Design review: a nanobody against an EthD domain-containing protein

This site on the EthD domain-containing protein posed a mixed chemical problem: exposed hydrophobic side chains across a helix, a loop and a strand, interspersed with polar backbone groups and flanked by arginines and aspartates. Covering such a surface means displacing water without stranding polar groups. All structures, contacts and binding outcomes here were computed, not measured.

Target sequence: MAKGIMFVESRPSSPEREQEYNTWYDDVHIPELLALDGIVAARRLRPVDGQGPYVAIYELEGDDLRAILDNMIANAGQLHMSDALQLDPAPIPRLFETTSERVGS

Starting nanobody: QWQLVESGGGLVQAGGSLRLSCTASGFTFSDYIMGWYRQTAGNEREWVAWIYGESFALYADSVKGRFTISRDNAKNTVYLQMNSLKPEDTAVYYCAAVPIGSSVSPNPRYWGQGTPVTVSS

Backbone model:
Amino acid sequence: MAKGIMFVESRPSSPEREQEYNTWYDDVHIPELLALDGIVAARRLRPVDGQGPYVAIYELEGDDLRAILDNMIANAGQLHMSDALQLDPAPIPRLFETTSERVGS
Amino acid sequence: QWQLVESGGGLVQAGGSLRLSCTASGFTFSDYIMGWYRQTAGNEREWVAWIYGESFALYADSVKGRFTISRDNAKNTVYLQMNSLKPEDTAVYYCAAVPIGSSVSPNPRYWGQGTPVTVSS
Repeated sequence: MAKGIMFVESRPSSPEREQEYNTWYDDVHIPELLALDGIVAARRLRPVDGQGPYVAIYELEGDDLRAILDNMIANAGQLHMSDALQLDPAPIPRLFETTSERVGS
Repeated sequence: QWQLVESGGGLVQAGGSLRLSCTASGFTFSDYIMGWYRQTAGNEREWVAWIYGESFALYADSVKGRFTISRDNAKNTVYLQMNSLKPEDTAVYYCAAVPIGSSVSPNPRYWGQGTPVTVSS
């Protein structure tokens, strides 16, 4: 069983829609993705200095990390997308495999 | 060597239709998001549409409801059906391939040469 992450950068479609974008992302988008096989956890990060995109990190677990991503794409038509998400360009997942892990005390 | 070759551009009257095609070679077509961009003189390329997988399509607001992107993975070909064309759709249209699931930047990796579309009023 492999472990890894799906890393996604995205932005609100405009500053005026930023609250709408964050609410949709947290309350609608992430729950729908977590319902898919192999996406087991998620967290969102905002840029500390207000520069650059938001980041979503999804923890993946499965026999084939690419298959988890491919399944998400196959189900993407059933996701409830928001006009508050910037689509030029649309967010595109990047995939990384975990090679080691340490937990501090 | 990778290649993206667009075709189907031309001159059309406002309200008309055109279908663009883009045929790919030299890379694994099914591993890429395929898309269309357009450019007018003196401006940056503008995103028009992307298609994820076989059927998940996203569109710029300016073309939503009028343009349809589709792909045929068996033919390594992506299409753009353009209906209800307007003079402001006049541009050079570019096919693009965007990697998905790689660890590198998600910007377009491969571009076609462009196919001109002119919509007369």

Initially, the binder's CDR3 lay along target residues Pro93 to Phe96, its CDR2 and framework covered the neighbouring helix and loop, and its Asp31 formed a salt bridge with target Arg66. Each round mutated the template, meaning the best binder so far, and was compared with it.

1. The mutation p.Phe56Asp replaced a CDR2 ring resting against target Ala76. Its predicted effect was to weaken binding greatly. No reliable pose emerged, though placing a carboxylate against a nonpolar patch was plausibly costly.

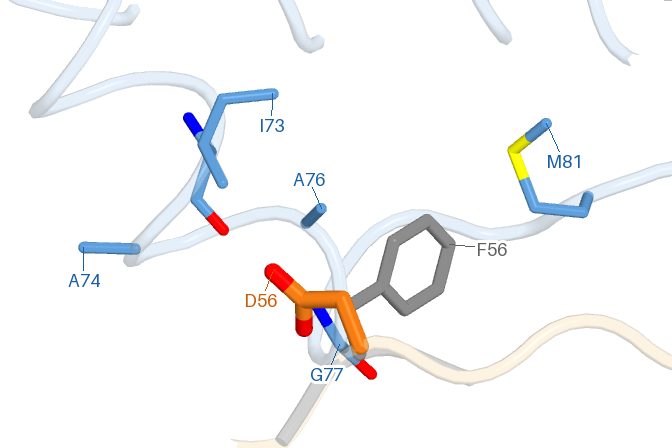
p.Phe56Asp laid onto the template's pose, with the old side chain gray, the new one orange, and target residues including Ala76 and Met81 blue. These views use one predicted model apiece and draw its polar contacts as dashes; the discussion ignores those that don't recur across predictions.

2. In p.Tyr52Leu + p.Val104Tyr, the original tyrosine contacted target Ile73 and hydrogen-bonded to the Pro91 backbone, while the valine's backbone bonded to target Arg94. With both in place, predicted binding was about the same, and the template stayed. Leu52 kept the Ile73 contact and Tyr104 grazed Arg94, suggesting that the two lost hydrogen bonds were dispensable or compensated.

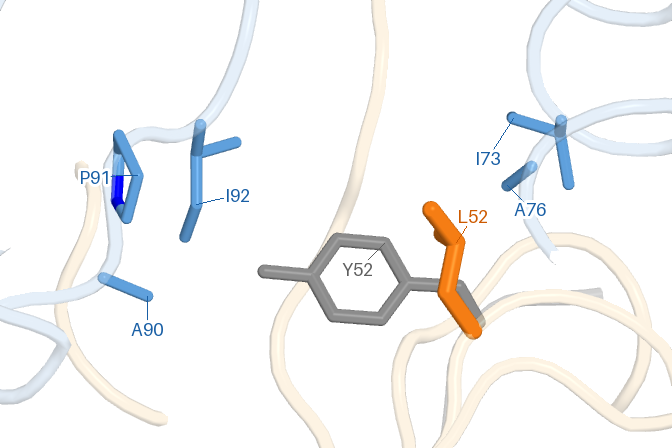
p.Tyr52Leu with target Ile73, Pro91 and Ile92.

3. The pair p.Gly101Val + p.Pro106Leu altered a CDR3 glycine bonded backbone to backbone with target Pro93 and a proline lying against target Ile92. The binder was expected to bind far less tightly. It could not be placed with confidence; either larger side chain may have crowded the loop.

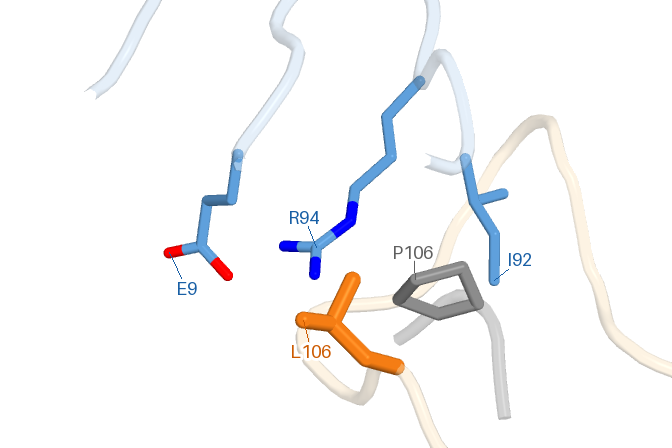
p.Pro106Leu with target Glu9, Ile92 and Arg94.

4. In p.Phe56Leu + p.Ser103Arg, the ring on target Ala76 changed alongside a serine that touched target Phe96 and bonded through its backbone to Arg94. The modelled outcome was a greatly destabilized complex. No dependable pose resulted, and this round could not separate the two mutations.

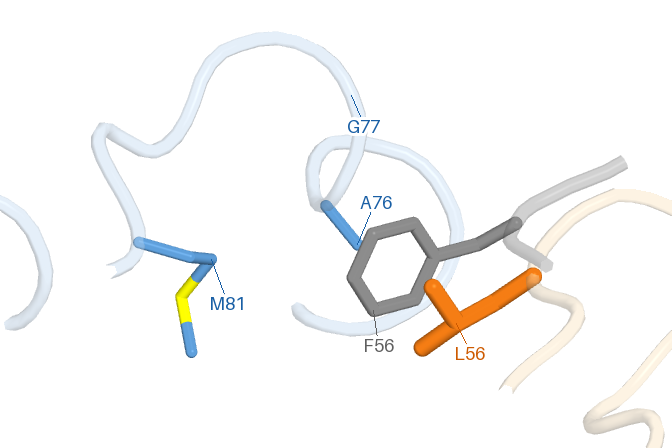
p.Phe56Leu with target Ala76, Gly77 and Met81.

5. The pair p.Phe56Arg + p.Ser102Gly replaced the same ring and a serine sharing a backbone hydrogen bond with target Leu95. It left the predicted hold far looser. The pose was uncertain; charge on a nonpolar patch or a floppier CDR3 could have been responsible.

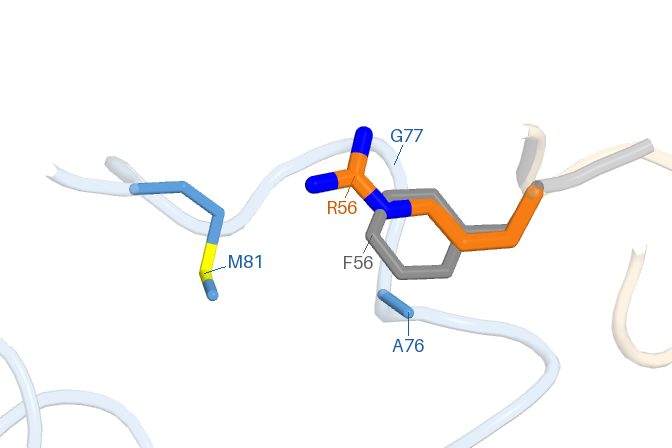
p.Phe56Arg laid onto the template's pose, with target Ala76, Gly77 and Met81.

6. The mutation p.Pro106Thr replaced the CDR3 proline against target Ile92. In this binder, it greatly improved predicted binding, and the variant became the template. Thr106 only brushed Ile92, and binder Ile33 and Trp50 lost that contact, but binder Tyr37 gained packing and a hydrogen bond with target Asp88, and binder Asp31 settled against target Arg66. Removing proline's constraint may have let the binder reseat.

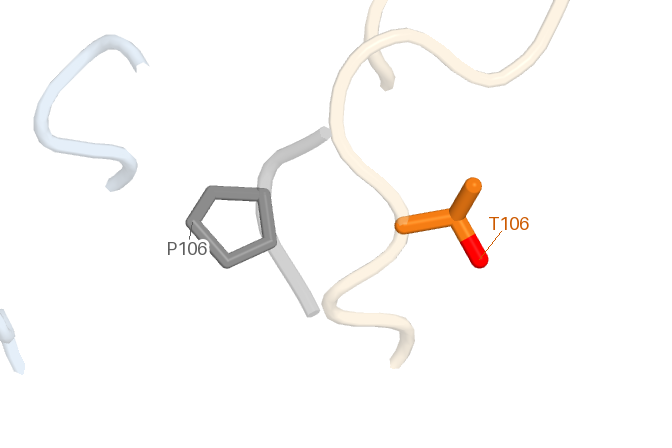
p.Pro106Thr, with the old binder laid onto the new pose.

7. The mutation p.Ser105Asp changed a CDR3 serine lying against target Arg94. What it did to computed binding was weaken it sharply. Asp105 scarcely reached the arginine and formed no salt bridge, while binder Tyr37 and Trp50 lost their hydrogen bonds to target Asp88 and Leu87. A nearby opposite charge was apparently not enough.

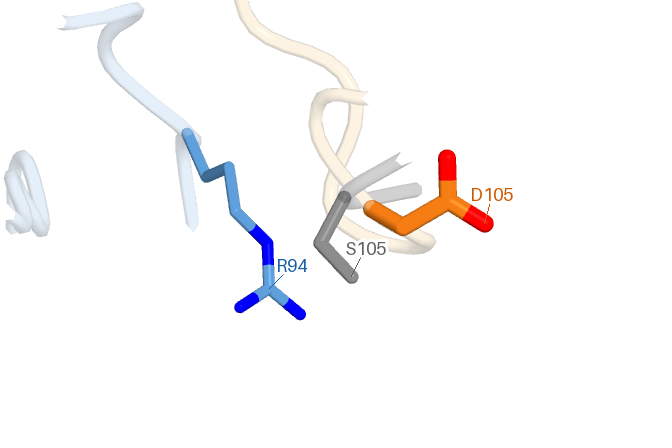
p.Ser105Asp with target Arg94.

8. In p.Asn107Ser, the original CDR3 asparagine touched target Pro89 and hydrogen-bonded to the Ala90 backbone. With serine in place, predicted binding was weaker than for the template. Ser107 made no lasting contact, probably because it was too short.

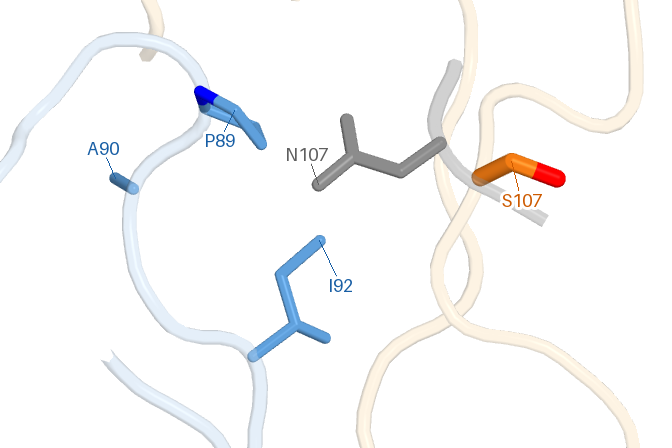
p.Asn107Ser with target Pro89, Ala90 and Ile92.

9. The mutation p.Phe56Met replaced a ring that now covered target Ala76, Gly77 and Met81. The binder was expected to bind much less tightly. Met56 kept only Ala76, and the salt bridge to target Arg66 and hydrogen bond to Asp88 disappeared. The flexible, unbranched chain may have filled the patch poorly.

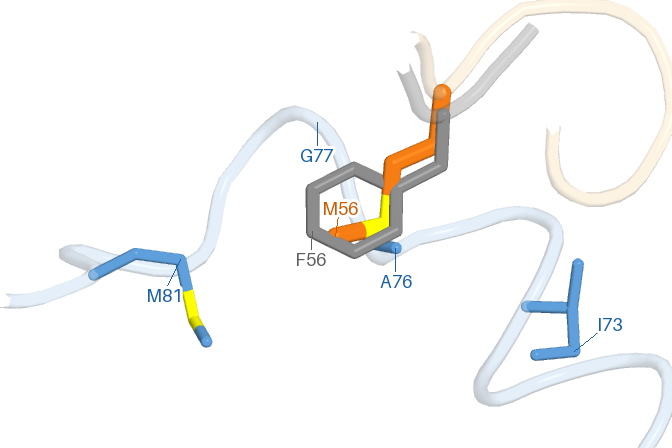
p.Phe56Met with target Ile73, Ala76, Gly77 and Met81.

10. The pair p.Phe56Met + p.Ser102Thr changed that ring and a serine skimming target Pro93, Arg94 and Leu95. The computed outcome was a much less stable complex. Met56 again held only Ala76, and Thr102 grazed Arg94 and Leu95, offering no evident rescue.

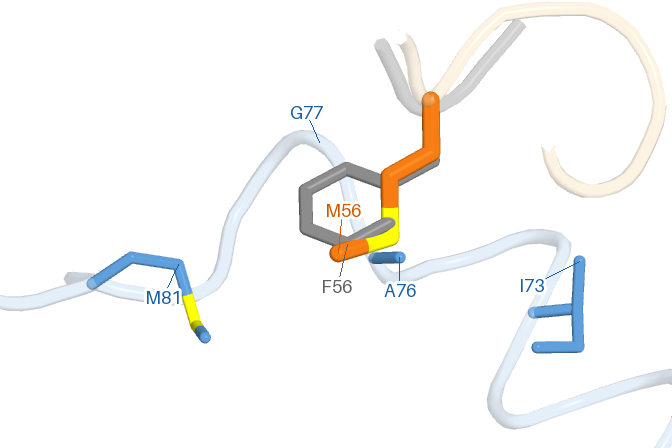
p.Phe56Met from the paired mutations, with target Ala76, Gly77 and Met81.

11. The mutation p.Phe56Pro again removed the ring spanning target Ala76, Gly77 and Met81. It left the modelled hold much looser. Pro56 reached only Ala76, and the same polar links to target Arg66 and Asp88 were lost. Proline probably offered too little reach and may have strained CDR2.

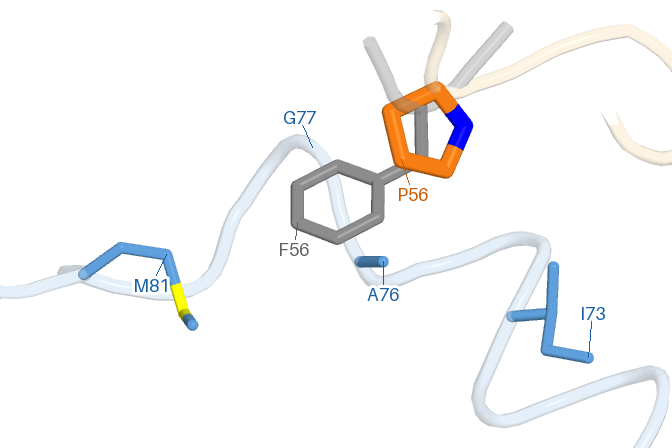
p.Phe56Pro with target Ile73, Ala76, Gly77 and Met81.

12. In p.Trp50Met + p.Ile100Thr, the CDR2 tryptophan touched target Ala90 and bonded to the Leu87 backbone; the CDR3 isoleucine touched target Ile73 and Pro93, its backbone bonding to Arg66. Together, the mutations impaired predicted binding. Met50 shifted to target Ile92, while Thr100 added a hydrogen bond to Arg66 but lost Pro93. The gains seemingly did not offset these losses and that of binder Asp31's salt bridge.

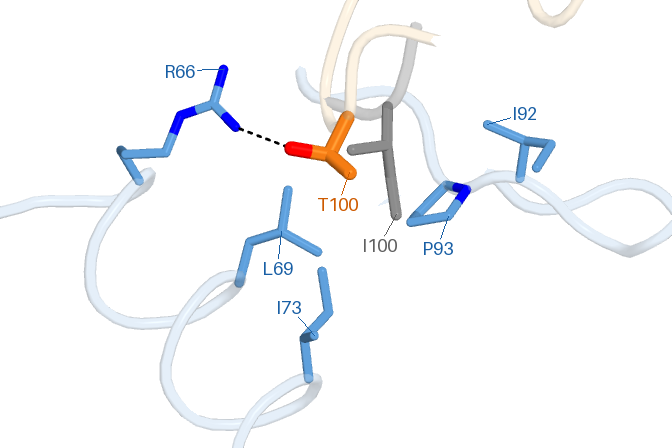
p.Ile100Thr with target Arg66, Leu69, Ile73 and Pro93.

13. The mutation p.Ser30Tyr enlarged a CDR1 serine in glancing contact with target Arg66. Its predicted effect was to weaken binding greatly. Tyr30 found no steady partner, and hydrogen bonds to target Leu87 and Asp88 vanished. The local contacts did not explain so large a loss.

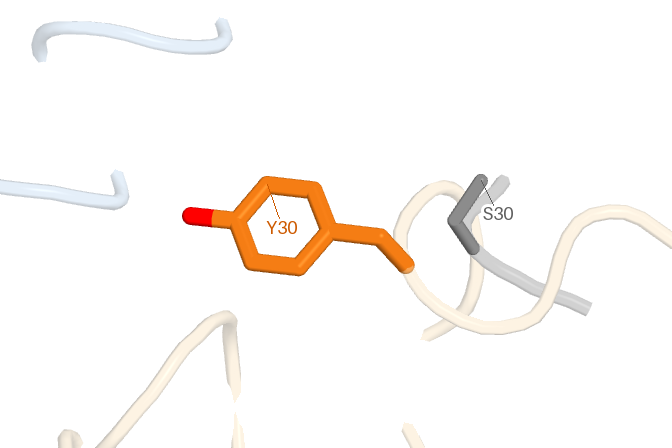
Close-up of p.Ser30Tyr.

14. The mutation p.Phe56Leu, this time alone, replaced the ring over target Ala76, Gly77 and Met81. With it in place, predicted binding was stronger, and it joined the template. Leu56 kept Ala76 and Met81, binder Ser55 bonded to the Gly77 backbone, and binder Leu58 reached Met81. However, binder Tyr52 left target Ile73, and binder Asp31 approached the like charge of target Asp70. Compact, branched leucine may have seated CDR2 better, so round 4 probably reflected p.Ser103Arg or the earlier template.

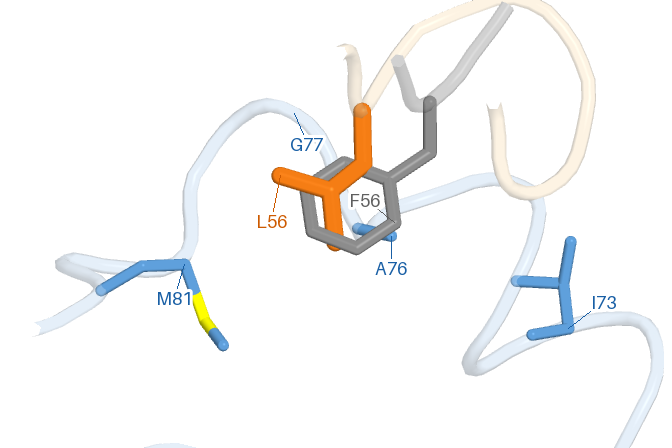
p.Phe56Leu with target Ile73, Ala76, Gly77 and Met81.

15. The pair p.Gly53Tyr + p.Ser105Gln enlarged a CDR2 glycine just touching target Ile73 and the serine against target Arg94. The binder was expected to bind far less tightly. No trustworthy pose emerged; tyrosine may have crowded the helix, but neither mutation was isolated.

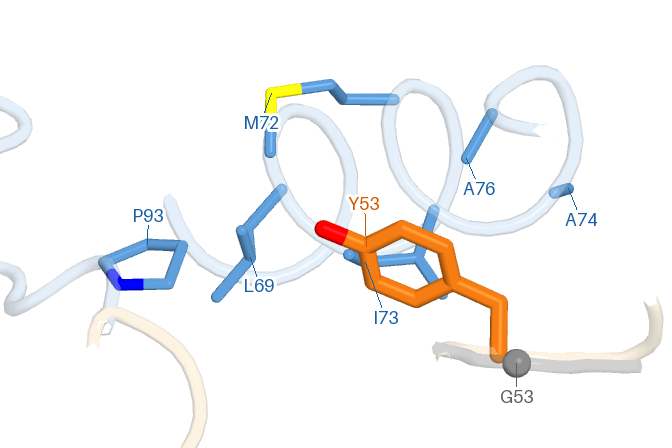
p.Gly53Tyr laid onto the template's pose, with target Leu69, Met72 and Ile73.

16. The CDR1 pair p.Ser30Lys + p.Ile33Leu replaced a serine now without a steady partner and an isoleucine grazing target Pro91 and Ile92. The modelled outcome was a more stable complex, and both were carried forward. Lys30 formed a salt bridge with target Asp70, while binder Leu33 and Thr106 packed against Ile92. Charge pairing, unavailable to tyrosine, and closer packing could each have helped.

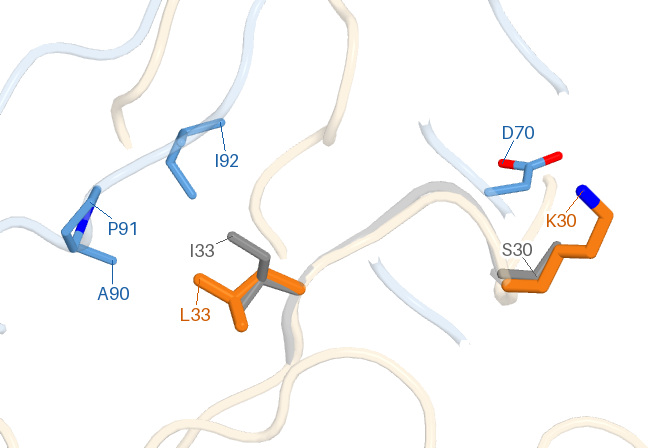
p.Ser30Lys + p.Ile33Leu with target Asp70, Pro91 and Ile92.

17. The mutation p.Leu58Trp enlarged a CDR2 leucine contacting target Met81 and Leu87. It left the predicted hold far looser. Trp58 traded Met81 for target Pro91, and binder Trp50 lost its packing and hydrogen bond with Leu87, suggesting that the bulky ring displaced its neighbour.

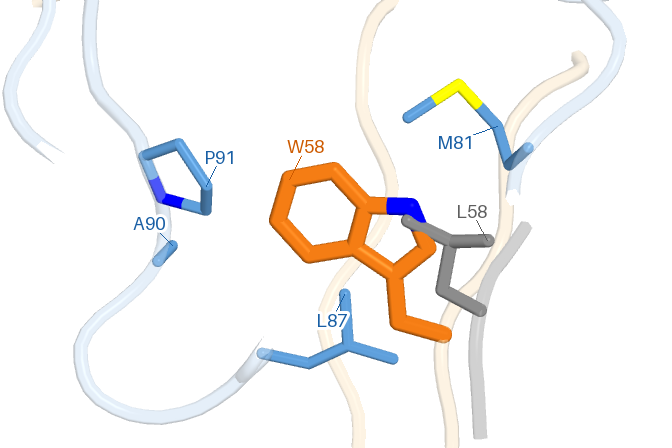
p.Leu58Trp with target Met81, Leu87 and Pro91.

18. The mutation p.Val104Ile extended a CDR3 valine that brushed target Arg94. In this binder, it had essentially no effect on predicted binding and was not kept. Ile104 remained just as peripheral, so the extra carbon probably buried little.

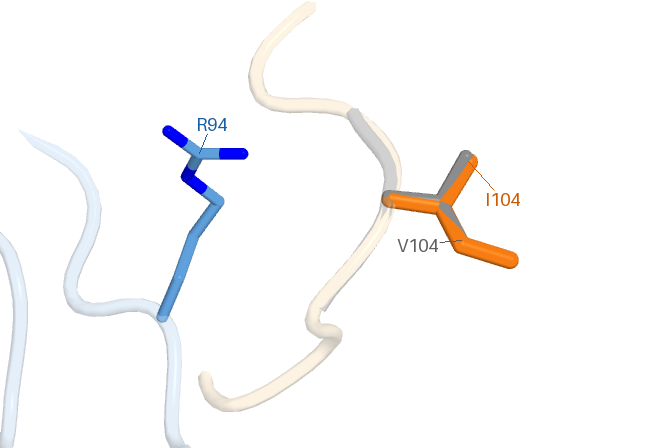
p.Val104Ile with target Arg94.

The best design came from round 16 and carried p.Ser30Lys + p.Ile33Leu + p.Phe56Leu + p.Pro106Thr. It was predicted to bind far better than the start, with a confidently modelled interface.

Final nanobody: QWQLVESGGGLVQAGGSLRLSCTASGFTFKDYLMGWYRQTAGNEREWVAWIYGESLALYADSVKGRFTISRDNAKNTVYLQMNSLKPEDTAVYYCAAVPIGSSVSTNPRYWGQGTPVTVSS

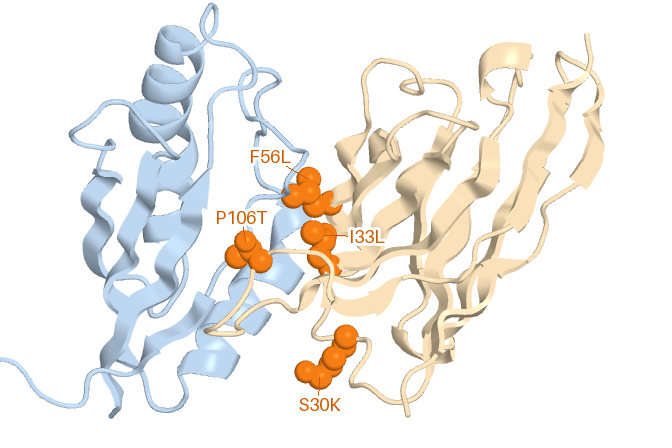
The final complex, with the target pale blue, the binder pale orange and the mutated side chains as orange spheres.

The predictions favored closely fitted hydrophobic side chains: binder Leu56 and Leu58 over target Ala76, Met81 and Leu87, binder Leu33 on target Ile92, and binder Ile100 against target Leu69, Ile73 and Pro93. In CDR3 they favored threonine over proline at 106 and asparagine over serine at 107, with small Gly101 and Ser103 bonding through their backbones to target Pro93 and Arg94. Around this core, the preferred model had hydrogen bonds from binder Tyr37 and Trp50 to target Asp88 and Leu87, and salt bridges from binder Lys30, Asp31 and Lys64 to target Asp70, Arg66 and Asp83, respectively.

On the binder, the predictions disfavored aspartate, methionine or proline at 56, tryptophan at 58, tyrosine at 30 and aspartate at 105. Arginine at 56 and larger residues at 53, 101 and 103 also fared poorly, though only tested in pairs. Overall, they favored side chains that fitted their own patch while preserving the polar contacts around it.